Biochemist: The target is a four-helix bundle protein from the Bacteroidota/Chlorobiota group: MCTIYNAQCTMKVKEESIKYGNVVLEKSFNFSVRILNLYRFLLKQDRSLEPILKQILRSGTSIGANITEAQNASSIKDFINKLNISLKEARETEYWLNLINASNIIDEKSFKSLQADCKELIKLLISIIKTAKNNSK

The starting design is a 63-residue minibinder: DPEILEAFRIFGELALERLQGMKKAGNTELFDKNKARARKIFEEQAKNDADVAALMDELFSKL

Structure prediction before any mutation:
């Protein structure tokens, strides 16, 4: 028999997930697709970029993976921890995008578009984490 | 192309993990949508790359 406290804890985690639910999951999946396509395109242009492209692919696809893990969190603390990992990956991805842009191998419009998507994910994650922390007090 | 294969493995393994999470959560609509998107991306590459085709079959069999 599940305890009432455990059920209430699970319900609270689901409420935070529902607040930001399908939107952040869908946006992070779309971003992963865009990062894979960036990898394919730039690798064709200059294979010497592969080490950087591998880093951005790993960090960019991990954003959504950690959001999905947060949906299965066992506590509000665990939920926040998983989202902080996702946020760290999003900030790392932003760093790699800036580095790629500085090498002048990606057009300005494509860079700005990818940067905007990444910044939107960062803003969403910060907002979700802030709300979760406030609600746990 | 071993770099492309590795890139699809990285993307695909993380996508599989996310799809399994969506299925576990009962998020059927998002699961179906993202599964179809992931499959389409794999099919495009697999058209001329047997290694990616084999990877696609491996990963999607786990759903």

How does it sit on the target?

Structural biologist: Its first helix does most of the gripping. Binder Phe8 and Phe11 gather around target Leu36, while binder Arg18 lies among target Leu25, Phe29 and Gly64. The second helix adds contacts from target Leu25 to Arg40, and salt bridges flank the interface. All structures and outcomes here are computed predictions, untested by experiment.

Biochemist: Each round builds on the best design so far. Should I expect the first substitution, Ala7Phe, to boost binding?

Structural biologist: No, expect a steep decline. Binder Ala7, in the first helix, rests against target Tyr39, and with phenylalanine there is no reliable bound arrangement. Probably a space that suits a methyl group cannot take an aromatic ring.

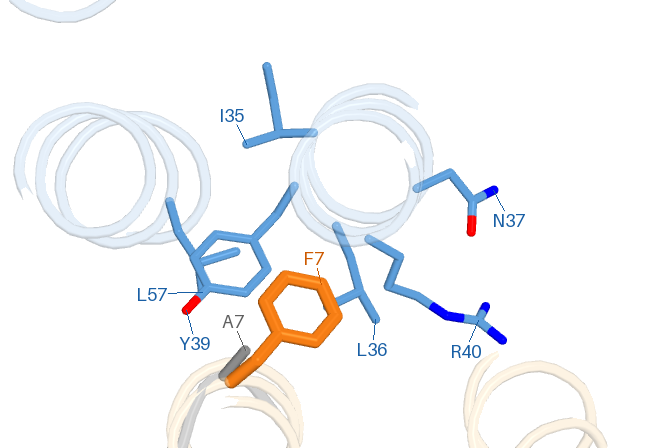
Ala7Phe overlaid on the earlier pose, with the old side chain gray, the new one orange, and target residues including Leu36, Tyr39 and Leu57 blue. Only one of the repeated predictions is pictured each time, with dashes for its possible hydrogen bonds; the discussion ignores those that don't recur across predictions.

Biochemist: Rate Asn34Gln as positive, negative or null for affinity.

Structural biologist: Strongly negative, most likely. Binder Asn34, in the second helix, lies against target Phe29, and the variant cannot be placed with confidence. Glutamine keeps the amide but holds it one carbon farther out, which may fit poorly, though that contact hardly explains so large a drop.

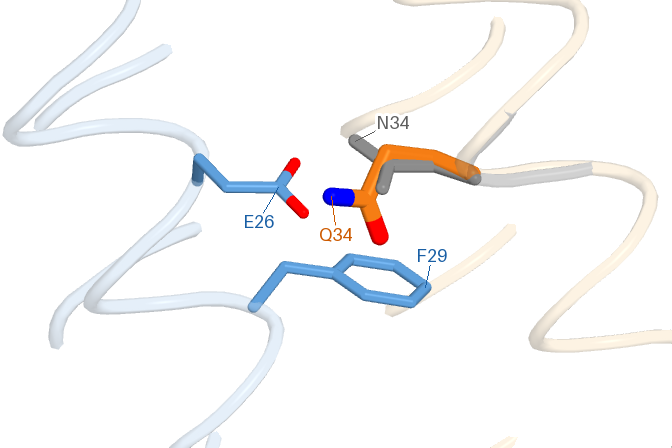
Asn34Gln overlaid on the earlier pose, beside target Glu26 and Phe29.

Biochemist: How does binding shift, if at all, with Phe8Met?

Structural biologist: It is predicted to shift sharply downward. Binder Phe8 covers target Leu36 and Arg40, and the methionine variant finds no convincing position. Methionine is hydrophobic too, so I infer that the ring's breadth and rigidity matter.

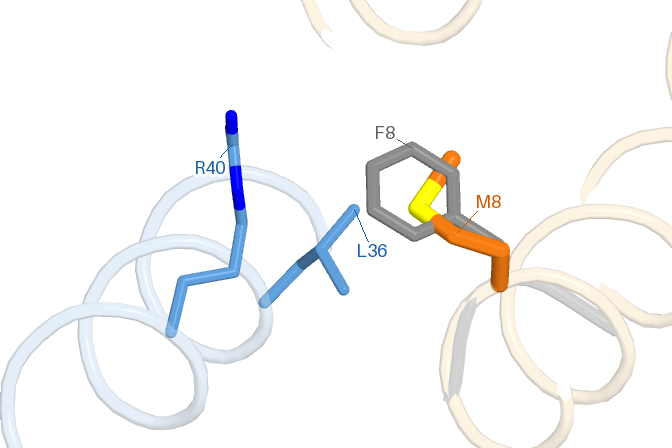
Phe8Met overlaid on the earlier pose, with target Leu36 and Arg40.

Biochemist: Is Glu3Ile/Glu44Lys likely to make the binder stickier?

Structural biologist: No, it is predicted to be far less sticky, with no dependable complex. Binder Glu3, in the first helix, forms a salt bridge with target Arg47, and binder Glu44, in the second, with target Arg40. Both acids go, and lysine would bring a positive charge toward Arg40. That could be costly, but this round cannot separate the substitutions.

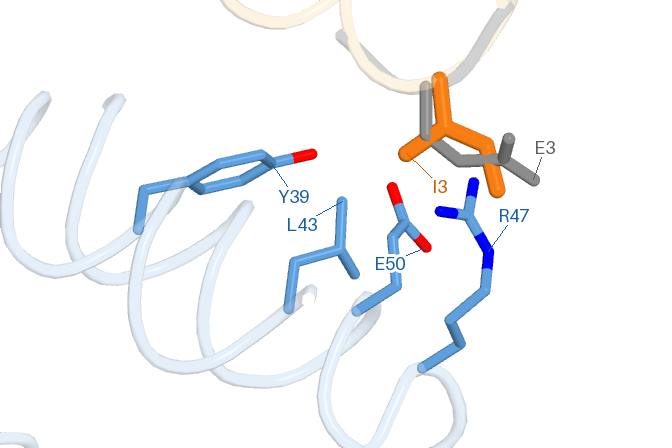
Glu3Ile with target Tyr39, Leu43, Arg47 and Glu50.

Biochemist: Does Glu6His impair binding?

Structural biologist: Yes, predicted binding is badly impaired. Binder Glu6, in the first helix, pairs with target Lys54, and the variant's placement is uncertain. Histidine is shorter and mostly uncharged at neutral pH, so it probably cannot replace that salt bridge.

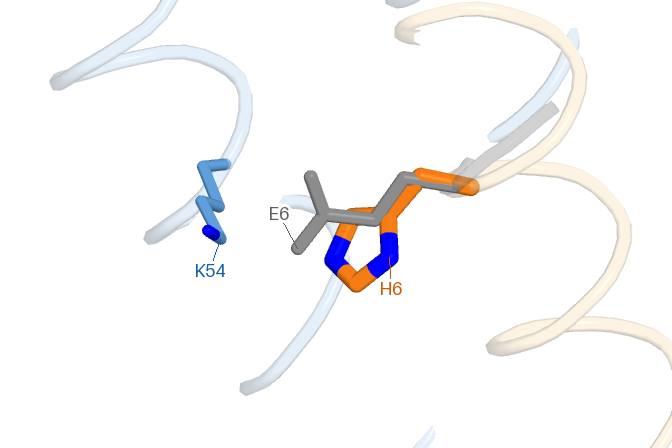
Glu6His beside target Lys54.

Biochemist: Should I expect a boost from Phe11Leu?

Structural biologist: No, expect a large decline. Binder Phe11 spans target Ser32, Val33 and Leu36 in the middle of the interface. With leucine, no trustworthy pose emerges. The smaller, branched side chain may leave that patch underfilled.

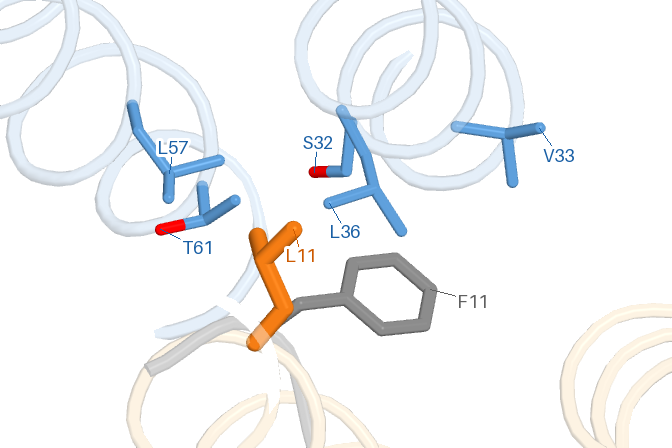
Phe11Leu overlaid on the earlier pose, with target Ser32, Val33, Leu36, Leu57 and Thr61.

Biochemist: How would you rate Asp1Trp for affinity: positive, negative or null?

Structural biologist: Heavily negative, by the prediction. Binder Asp1, just ahead of the first helix, makes a salt bridge with target Arg47, and the variant has no well-defined binding position. Tryptophan removes the charge and adds considerable bulk, and either could be responsible.

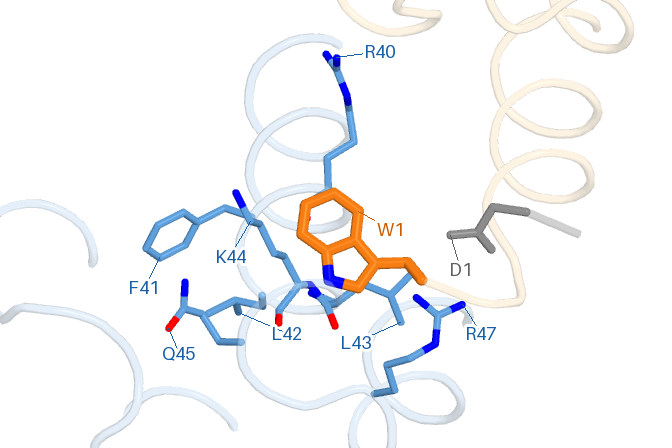
Asp1Trp overlaid on the earlier pose, with target residues including Leu43, Lys44 and Arg47.

Biochemist: Can you tell me whether binding shifts with Arg18Leu/Lys33Glu?

Structural biologist: Predicted binding hardly shifts, so the pair is not kept. Binder Arg18 hydrogen-bonds to target Ser28, Ser32 and the Leu25 backbone. Leucine gives up those bonds but nestles against target Leu25, Phe29 and Gly64. In the second helix, binder Lys33 pairs with target Glu26, whereas glutamate sets like charges side by side. Hydrophobic packing may offset that repulsion, or neither change may matter much.

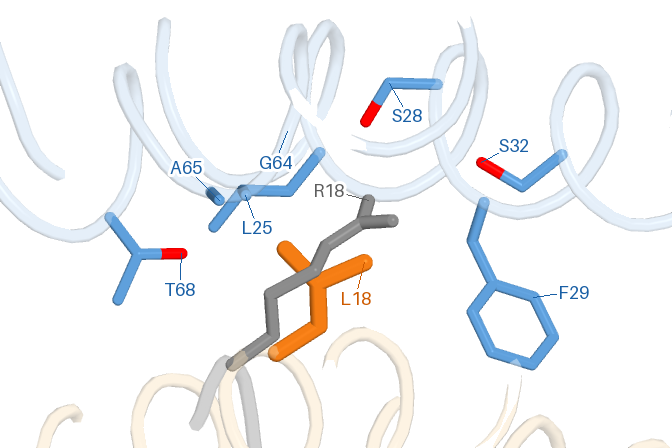
Arg18Leu among target Leu25, Ser28, Phe29, Ser32, Gly64, Ala65 and Thr68.

Biochemist: Is Glu44Thr likely to make it stickier?

Structural biologist: No, expect it to be much less sticky. Threonine is short and neutral, so it cannot reproduce the salt bridge from binder Glu44 to target Arg40, and the complex becomes uncertain. Its branched side chain also suits helices less well, which may contribute. The starting design remains the best design so far.

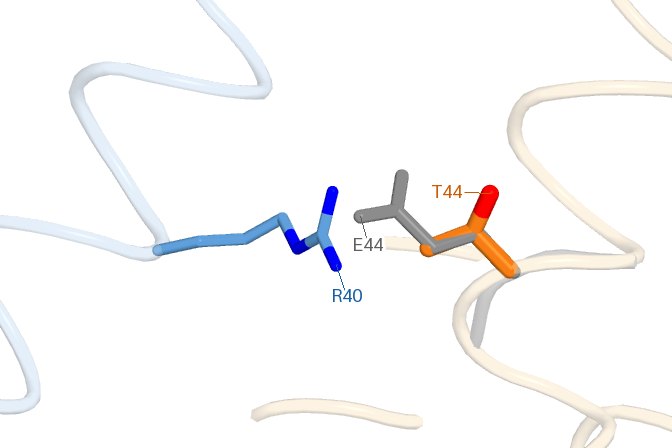
Glu44Thr overlaid on the earlier pose, beside target Arg40.

Biochemist: Does Glu17Arg impair binding?

Structural biologist: No, it improves predicted binding and is carried forward. Binder Glu17, in the first helix, sits close to target Glu69, acid facing acid. Arginine forms a salt bridge there and leans on target Ala65, so turning repulsion into attraction is the likely reason. Elsewhere, binder Glu3, Ile10 and Phe11 gain contacts with target Leu43, Arg58 and Phe29, respectively, while binder Asn34 loses touch with Phe29.

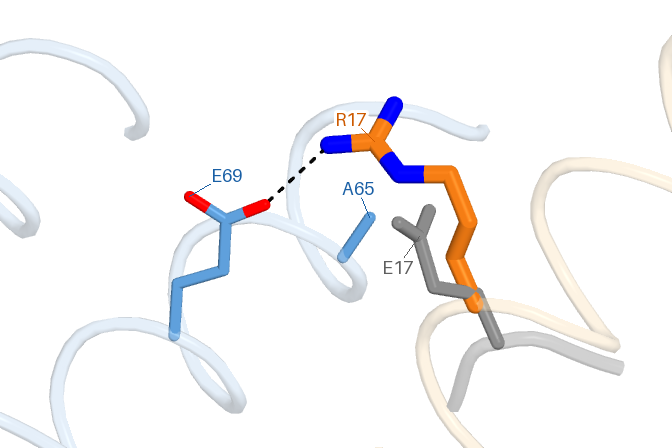
Glu17Arg with target Ala65 and Glu69.

Biochemist: With that in place, should I expect Arg18Tyr to boost binding?

Structural biologist: Yes, a large boost is predicted, making this the best design so far. Going into this round, binder Arg18 touches target Leu25 and Phe29 and hydrogen-bonds to the Leu25 backbone. Tyrosine keeps all of that, adds packing against target Gly64 and Thr68, and makes a backbone hydrogen bond with Thr68. Glycine has no side chain, so it plausibly leaves a hollow that a flat ring fills well. Target Phe29 also regains binder Asn34 while losing binder Phe11, and binder Met22 parts from target Thr68.

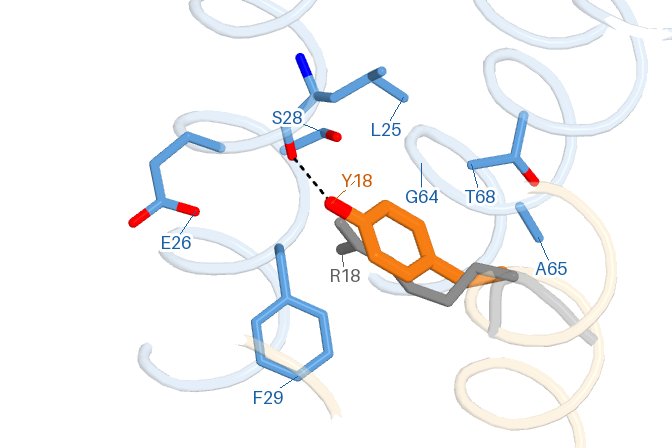
Arg18Tyr among target residues including Leu25, Phe29, Gly64 and Thr68.

Biochemist: Rate Gly21Leu/Ile41Trp as positive, negative or null.

Structural biologist: Very negative for predicted affinity. Binder Gly21, late in the first helix, makes a backbone hydrogen bond to target Asn72, and binder Ile41, in the second, meets target Val33. The variant cannot be positioned reliably. Both substitutions add bulk where the proteins approach closely, so crowding at either site is plausible.

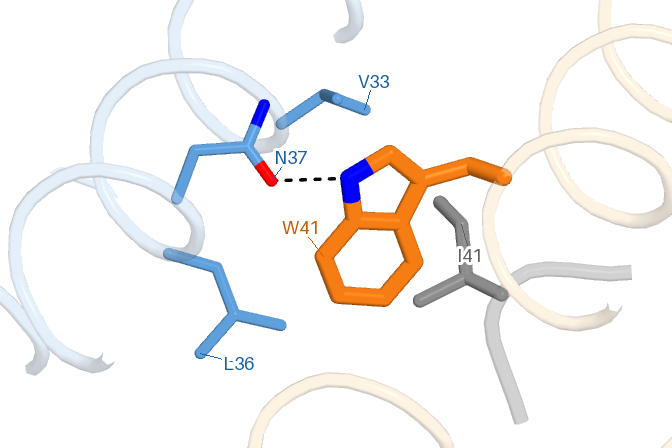
Ile41Trp with target Val33, Leu36 and Asn37.

Biochemist: Which way, if any, does binding shift with Ala25Lys/Asn34His?

Structural biologist: It stays about level in the prediction, and neither substitution is kept. Binder Ala25, ending the first helix, touches target Gln71, while lysine hydrogen-bonds to that residue's backbone. Histidine does what binder Asn34 does in this design, hydrogen-bonding to target Glu26 and lying against Phe29. Keeping the same partners may explain the similar result.

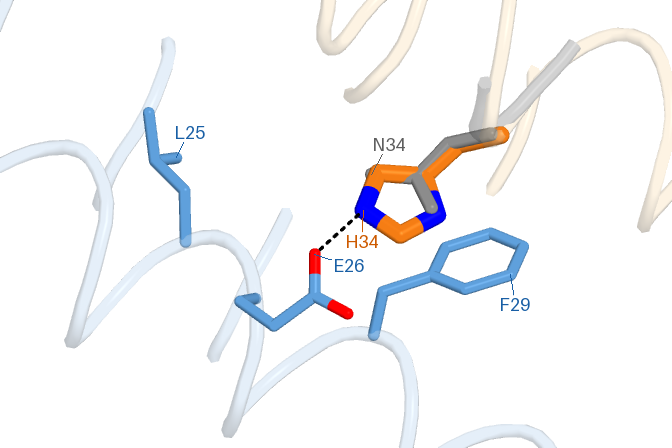
Asn34His with target Leu25, Glu26 and Phe29.

Biochemist: Is Ile41Arg likely to make the binder stickier?

Structural biologist: No, far less sticky is the prediction. Binder Ile41 makes a hydrophobic contact with target Val33, and arginine leaves no credible bound pose. A long, charged side chain is probably a poor match for that small nonpolar spot.

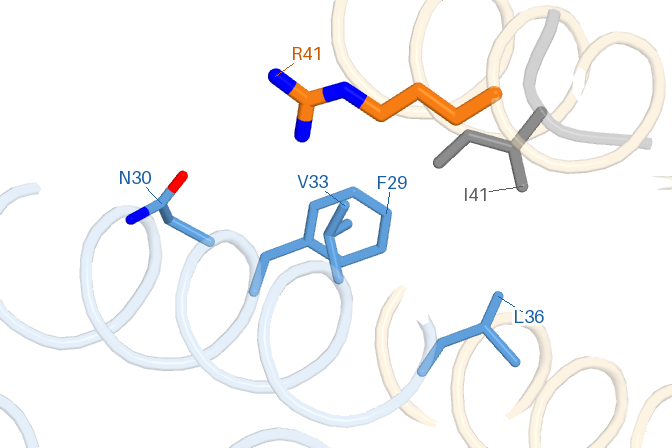
Ile41Arg overlaid on the earlier pose, with target Phe29, Asn30, Val33 and Leu36.

Biochemist: Does Phe8Lys impair binding?

Structural biologist: Yes, modelled binding is severely impaired, and the binder's position is unresolved. Lysine removes the ring that covers target Leu36 and would put a positive charge near target Arg40. Since uncharged methionine also fares badly here, losing the ring may be enough.

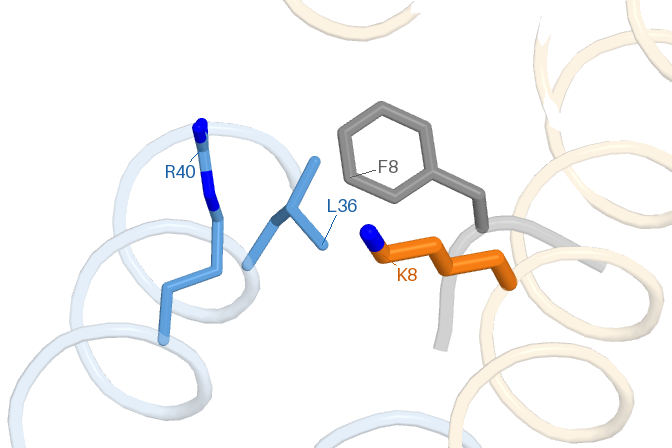
Phe8Lys overlaid on the earlier pose, with target Leu36 and Arg40.

Biochemist: Should I expect Glu3Phe/Leu14Asn to boost binding?

Structural biologist: Yes, a boost is expected, and both are kept. Binder Phe3 trades the salt bridge with target Arg47 for packing against it, retaining contacts with target Leu43 and Glu50 and the backbone hydrogen bond to Tyr39. Midway along the first helix, binder Leu14 lies against target Arg58, Thr61 and Ser62. Asparagine instead hydrogen-bonds to Thr61 and Ser62, which seems to suit that polar patch, and still touches Thr61. Binder Arg17 also gains a hydrogen bond to target Asn66. Neither substitution can take the credit alone.

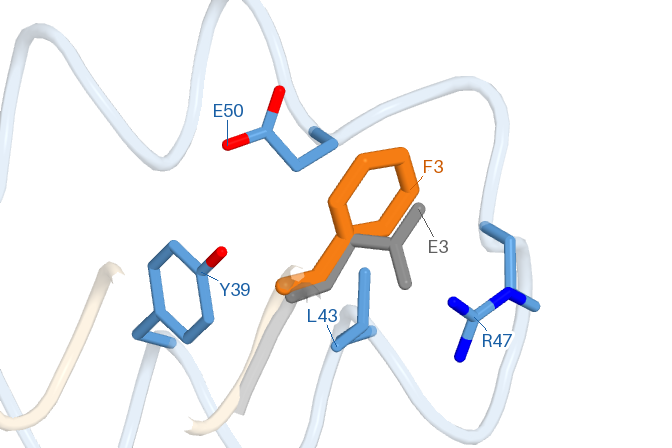
Glu3Phe with target Tyr39, Leu43, Arg47 and Glu50.

Biochemist: Which design is best overall?

Structural biologist: The one carrying Glu3Phe/Leu14Asn/Glu17Arg/Arg18Tyr, which has a confidently modelled interface and is predicted to bind far better than the start. Its sequence is: DPFILEAFRIFGENALRYLQGMKKAGNTELFDKNKARARKIFEEQAKNDADVAALMDELFSKL

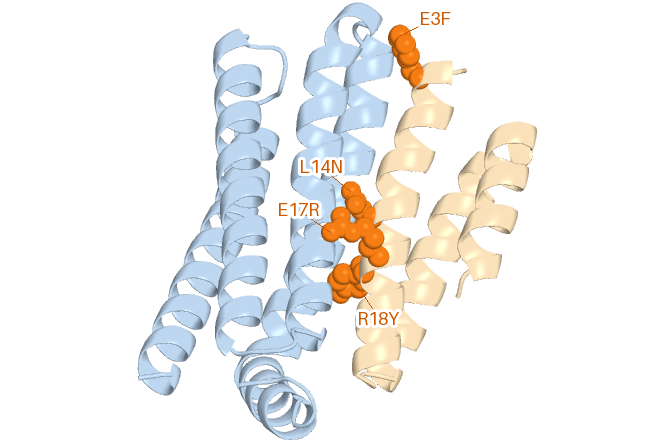
The whole final complex, with the target pale blue, the binder pale orange, and side chains that differ from the start as orange spheres.

Biochemist: So what does this target want from a binder?

Structural biologist: The predictions favor a closely fitted hydrophobic core: phenylalanines at binder positions 8 and 11 around target Leu36, a small residue at 7 against target Tyr39, and isoleucine at 41 on target Val33. They favor tyrosine at binder position 18, between target Phe29, Gly64 and Thr68, and arginine at 17 facing target Glu69. An aromatic ring at 3 and a small amide at 14 are favored as a pair.

Around the edge, they favor keeping binder Asp1 and Glu6 opposite target Arg47 and Lys54. Binder Glu44 also looks worth keeping, although its starting salt bridge is absent from the final model. At binder position 34, asparagine serves, and histidine appears tolerated alongside Ala25Lys, whereas glutamine fares badly. The things to avoid in the binder are bulk at position 7, loss of the rings at 8 and 11, a positive charge at 8 or 41, and an acid facing target Glu69.